A nanobody against a YolD-like protein

The target is a YolD-like family protein from Hymenobacteraceae, possibly a single domain of it: METSHLHPHLVDKEDIPQLKFAHEDVLTDKIEKVKRLHDLKWAAHLGNEYHGKVNILFQTETGDVKRVETTIWAYDQDFVTLKSGTVMPVRCIISIEHI

The starting nanobody, numbered sequentially along the chain, is: EVQLLESGGGLVQAGDSLRLSCAASGRTFSNYSFGWFRQAPGKEREFVAAISSSGGSTYYADSVKGRFTISRDNAKNTVYLQMNSLKPEDTAIYYCAAVRRFVRNLVYREQVYWYWGQGTQVTVSS

Structure prediction before any mutation:
């Protein structure tokens, strides 16, 4: 089975500023929220030290699951800064996966 | 990258039990949540069960609750699906899937899983 068929729809990173994201945190489990921040730390290190990309899986305000393939530059508890300065809210992030 | 290999499928009679295994390799197993999905001929792939990376949270499709149990053994890097009281409608190819975060209200959506196995056939005769 081809795994690429099963991955969420790829969104161009240039289109991210036009998207609307989930209004509530997609994670409800406190432990999962902590682990997501640890993943963001790992991903930002990869991006800053090695210019490495990740896949960010996220949910839009309409409930759709999509992905963007990009470099993470910085993050805090509320926002992630992507390559080129584009910002995404942490609350919409389902998972961060290796390329 | 994570590689997933399902095993344990086969032909059984209605009422029998079967245990599927999903061996994972390539990255730290304990960082991943897992799901089982199945696809019957001519039908869309459907959610069966999911387990969090810690093993502390599990979710089941209504059609399998009480009959199937998902579990994980971090020492063996393996996820299991114990299937009891099998019915002909359980006939399908069963797929193991993995993703780093357990998103309770989204675990049933195949789109949240990043890695997938090739599947193992389960056939339940009446």
């Amino acid at each position: 089975m081809e795994t690429s068929h099963l991955h969420p729809h790829l969104v161009d990173k240039e289109d991210i500023p036009q998207l609307k994201f989930a209004h509530e945190d997609v994670l409800t489990d406190k432990i999962e929220k902590v682990k997501r921040l640890h993943d963001l730390k790992w991903a930002a290190h990869l991006g800053n030290e090695y210019h490495g990309k990740v896949n960010i899986l996220f949910q839009t305000e309409t409930g759709d699951v999509k992905r963007v393939e990009t470099t993470i530059w910085a993050y805090d508890q509320d926002f992630v800064t992507l390559k080129s300065g584009t910002v995404m809210p942490v609350r919409c992030i389902i998972s961060i996966e290796h390329i | 990258e994570v590689q997933l290999l399902e095993s344990g499928g086969g032909l059984v009679q209605a009422g029998d039990s079967l245990r599927l295994s999903c061996a994972a390799s390539g990255r730290t197993f304990s960082n991943y949540s897992f799901g089982w999905f199945r696809q019957a001929p001519g039908k869309e792939r459907e959610f069966v069960a999911a387990i969090s990376s810690s093993g502390g949270s599990t979710y089941y499709a209504d059609s399998v609750k009480g009959r199937f149990t998902i579990s994980r053994d971090n020492a063996k890097n393996t996820v299991y699906l114990q299937m009891n009281s099998l019915k002909p409608e359980d006939t399908a190819i069963y797929y193991c899937a993995a993703v780093r975060r357990f998103v309770r209200n989204l675990v049933y959506r195949e789109q949240v899983y990043w890695y997938w196995g090739q599947g193992t056939q389960v056939t339940v005769s009446s």

Nothing here has been measured; every structure and every effect on binding is a model's prediction.

Y32->H/Y115->L is predicted to weaken binding greatly. These binder tyrosines, in CDR1 and CDR3, only graze target E97 and H98, yet the mutant cannot be placed reliably. Such light contacts do not explain the loss, and either edit could be responsible.

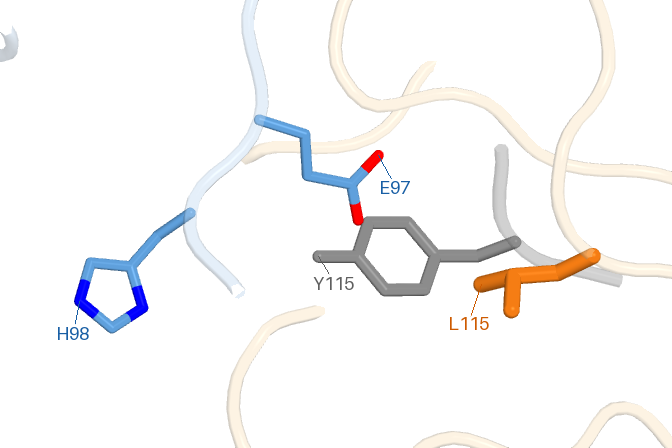
Y115->L near target E97 and H98, with the old side chain gray, the new one orange and target residues blue. Dashes in these pictures mark polar contacts in a single prediction; the description keeps to bonds found in a majority of the models.

In this model, W114->T appears to leave the binder much worse at binding. The CDR3 tryptophan lies against target H7, N55, L57, R67 and E97 and hydrogen-bonds to H7 and the H98 backbone. With threonine, no dependable binding mode emerges, presumably because this design relies on the ring's broad coverage.

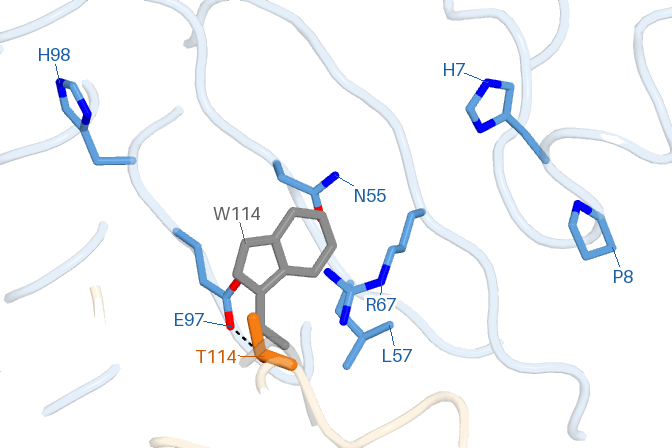
W114->T with target H7, N55, L57, R67, E97 and H98.

For S53->D, the model gives improved binding. The CDR2 serine's hydrogen bond to K35, on a target helix, becomes a salt bridge, and that charge pairing is the likely benefit. Elsewhere, binder Y32 gains a hydrogen bond to target E97, while binder R101 loses its salt bridge to target E32. This mutant becomes the running best.

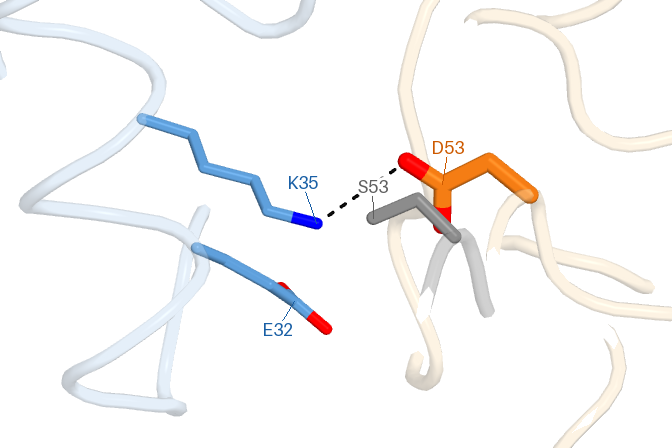
S53->D beside target E32 and K35.

Next is R27->T/D53->N, which sharply diminishes predicted binding. In CDR1, R27 rests against target H98 and hydrogen-bonds to its backbone, while D53 pairs with target K35. Threonine lacks arginine's reach and asparagine lacks the charge. Either could matter, but the mutant's position is too uncertain to tell.

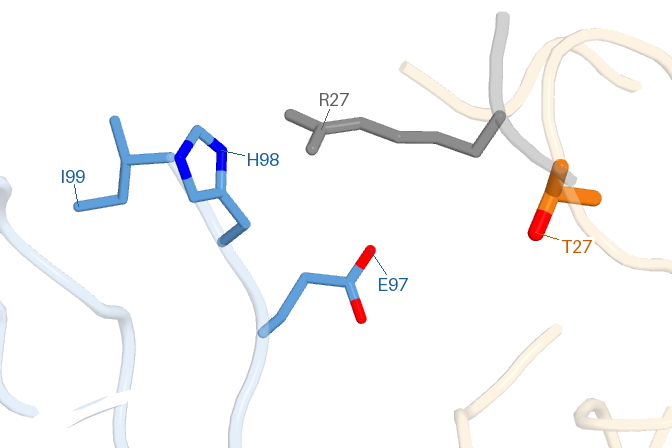
R27->T with target E97, H98 and I99.

After Q111->E, the computed affinity is higher. The CDR3 glutamate keeps glutamine's contact with target V65, adds one with H9 and makes a backbone hydrogen bond to R67. No salt bridge appears, so the gain may come from better seating of the loop against the target strand. E111 joins D53 in the running best.

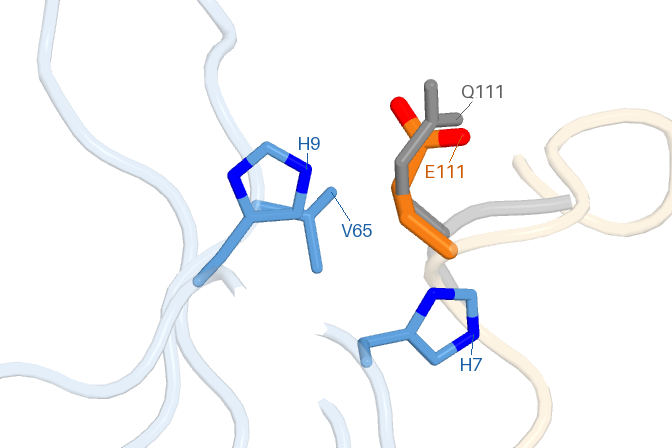
Q111->E with target H7, H9 and V65.

The R101->F mutant should, by prediction, bind far less tightly than the running best. This CDR3 arginine lies against target K35, despite their like charges, and forms a salt bridge with D39. Phenylalanine leaves the complex poorly defined, suggesting that the salt bridge outweighs any repulsion.

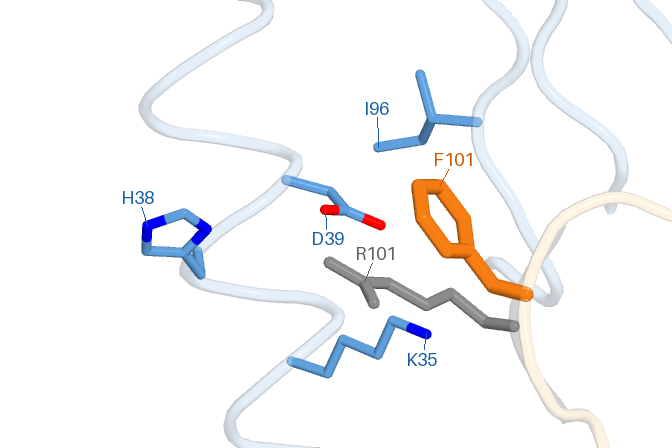
R101->F with target K35, H38, D39 and I96.

V99->N weakens modelled binding. The CDR3 valine only brushes target L57 and S95, whereas asparagine hydrogen-bonds to R67 and S95. However, binder R100 loses its backbone hydrogen bond to target S95, and binder R104 its salt bridge to target E32. The new bonds seem not to repay those losses.

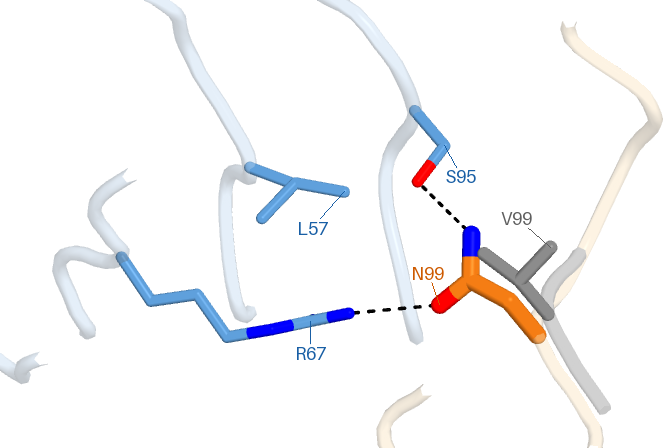
V99->N among target L57, R67 and S95.

R27->N/R100->K appears, in the model, to make a much poorer binder. R27 has a salt bridge to target E97 and hydrogen bonds to H98; asparagine manages only a hydrogen bond to E97. In CDR3, K100 still touches target E97 but loses arginine's D39 salt bridge and S95 backbone bond. Keeping the charge does not keep the contacts, though both edits may contribute to the loss.

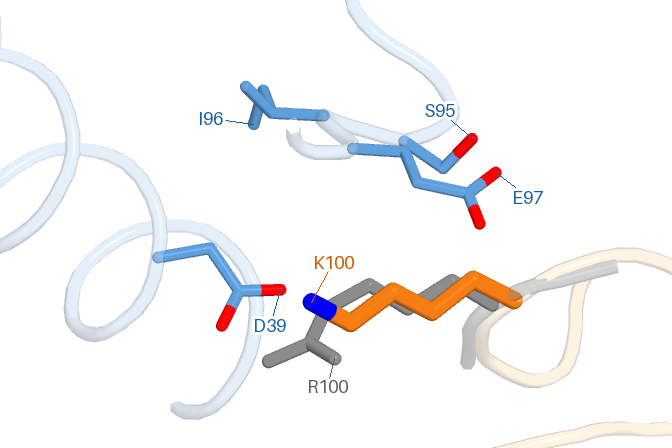
R100->K with target D39, S95, I96 and E97.

The prediction for V103->P is severely impaired binding. Proline touches target L27 and I94 just as the CDR3 valine does, but binder R100 loses its backbone bond to target S95. Proline restricts the backbone and has no amide hydrogen, so the cost may lie in loop geometry.

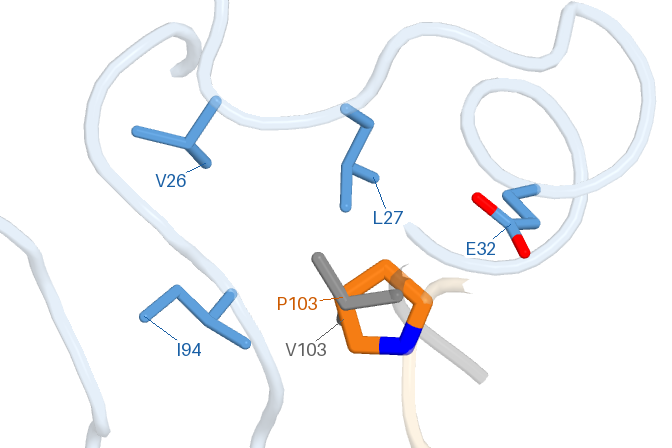
V103->P with target V26, L27, E32 and I94.

With D53->S/R101->Q, expected binding is diminished. S53 hardly reaches target K35, and Q101 lies against target I94 and S95 instead of pairing with D39. New backbone hydrogen bonds to target K35 and E32 apparently cannot make up for the lost salt bridges.

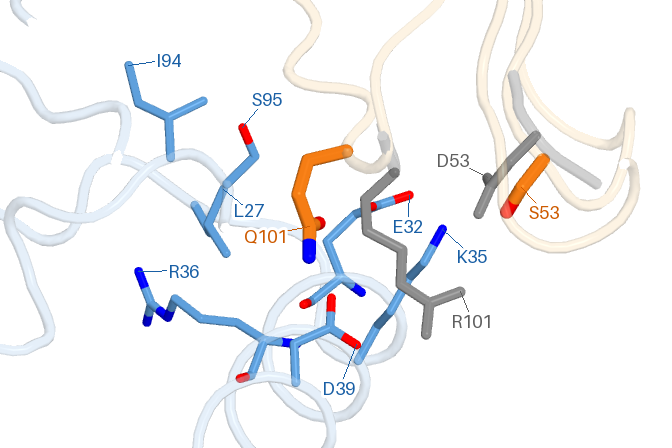
R101->Q and D53->S with target E32, K35, D39, I94 and S95.

After Y32->R/V103->Y, predicted affinity is much lower. Binder Y32 hydrogen-bonds to target E97, and V103 fits against target L27 and I94. Arginine might in principle pair with E97, while tyrosine could crowd the valine's site, but the model finds no trustworthy arrangement in which to judge either.

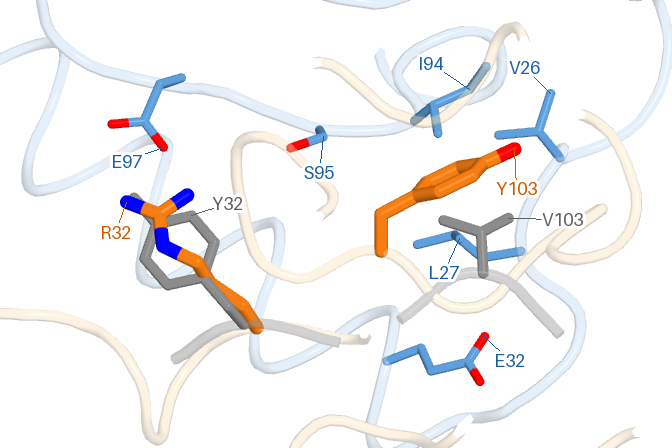
V103->Y and Y32->R, laid onto the running best's pose, with target L27, I94 and E97.

The Y113->F mutant is expected to bind far less tightly than the running best. The CDR3 tyrosine makes a backbone hydrogen bond to target R67, whereas phenylalanine holds no lasting target contact. Binder R104 also loses its salt bridge to target E32. Only a hydroxyl is removed, so the effect is probably indirect, perhaps through the loop's shape.

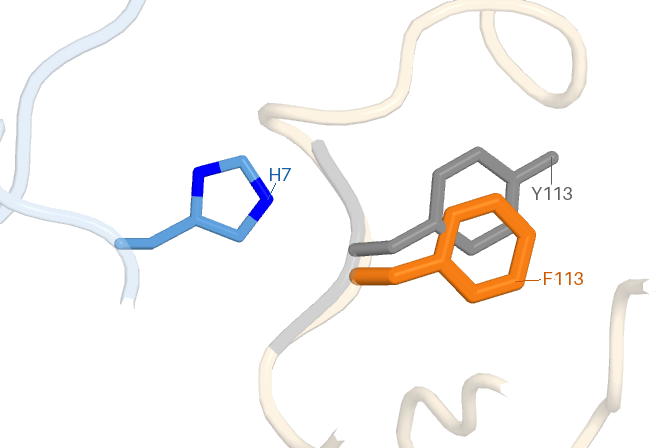
Y113->F near target H7.

R104->S/W114->T strengthens predicted binding. In CDR3, R104 gives up salt bridges to target D29 and E32, and serine hydrogen-bonds to E32 through both backbone and side chain. W114 by now touches only target N55 and R67; threonine keeps the R67 contact and adds a hydrogen bond to it. W114->T alone did badly in the starting design, so its effect probably depends on context, although neither edit can be credited separately here. Both enter the running best.

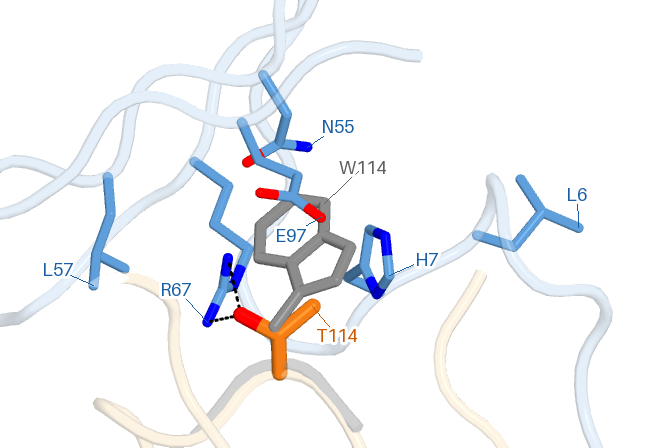
W114->T with target H7, N55, L57, R67 and E97.

In the model, D53->S/T114->W leaves the binder far worse at binding. Restoring these starting residues reduces the salt bridge with target K35 to a hydrogen bond. Tryptophan spreads over target P8, N55, L57 and E97 but gives up R67, and binder Y32 and R100 no longer rest against E97. The ring may displace them, though the lost charge could matter as much.

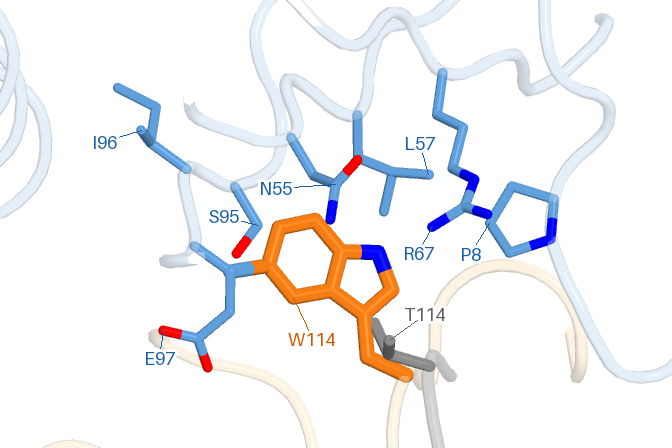
T114->W with target P8, N55, L57, R67 and E97.

For R101->F, now made in the current running best, the model gives badly impaired binding. The arginine still bridges to target D39, and phenylalanine again yields no settled complex. The intervening edits do not seem to lessen the dependence on this arginine.

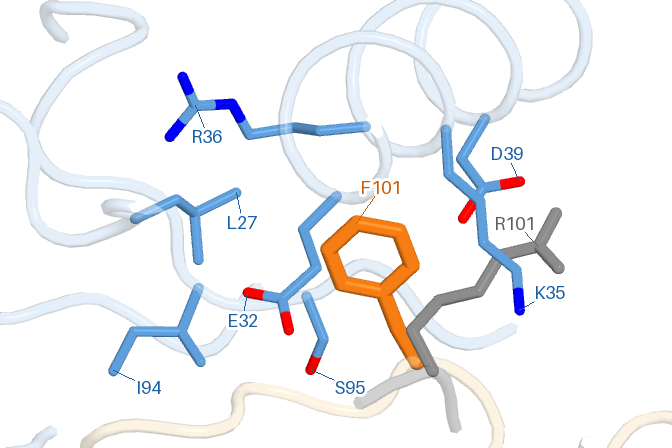
R101->F with target E32, K35, R36, D39 and I94.

Then comes Y32->V/T114->Y, which diminishes computed binding. V32 loses tyrosine's hold on target E97. Y114 touches target H7, N55, R67 and E97 but lacks threonine's hydrogen bond to R67. The binder shifts, and its D53 parts from target K35, so the cost may be spread across the interface.

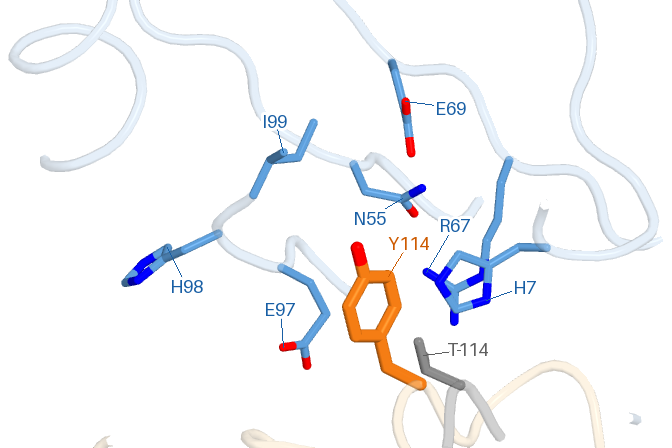
T114->Y with target H7, N55, R67 and E97.

After R101->L/V112->W, modelled affinity is far lower. Leucine cannot form R101's salt bridge with target D39, and tryptophan adds bulk in CDR3 where V112 makes a backbone hydrogen bond to target R67. The mutant cannot be positioned with any certainty. Losing the arginine could suffice, so the tryptophan's own effect is unknown.

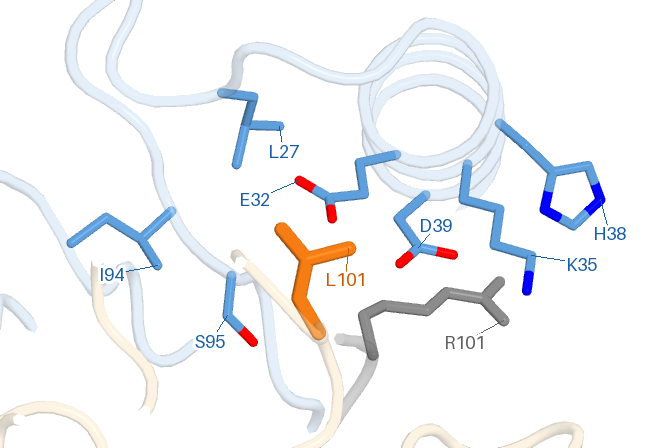
R101->L, laid onto the running best's pose, with target K35, H38 and D39.

The best design overall carries S53->D/R104->S/Q111->E/W114->T. It is predicted to bind far better than the start, with moderate confidence in its interface: EVQLLESGGGLVQAGDSLRLSCAASGRTFSNYSFGWFRQAPGKEREFVAAISDSGGSTYYADSVKGRFTISRDNAKNTVYLQMNSLKPEDTAIYYCAAVRRFVSNLVYREEVYTYWGQGTQVTVSS

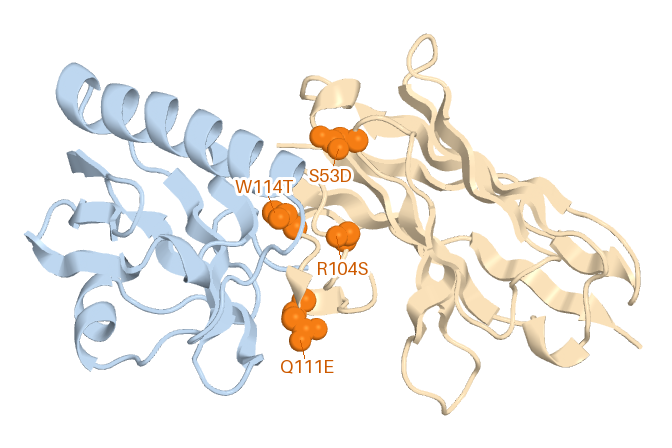
The final complex, with the target pale blue, the binder pale orange and the side chains that differ from the start as orange spheres.

Against the target's helical face, the predictions favor complementary charge: aspartate at binder position 53 for K35, and arginines at 100 and 101 for D39. Along the target's strands, they favor keeping binder R27, Y32 and Y115 around E97 and H98, aliphatic V103 and L106 against I94, and E111 against H9 and V65, with the V112 backbone bonded to R67. Small hydroxyl side chains at binder 104 and 114, bonding to target E32 and R67, are favored as a pair once D53 and E111 are present.

The predictions argue against an uncharged residue at binder 101, asparagine at 99, proline at 103 and removing the Y113 hydroxyl. Mutants that put an aromatic ring back at 114 also fare worse, though each carries a second edit. Extra contacts at one position are not favored when they cost the salt bridges and backbone hydrogen bonds made elsewhere.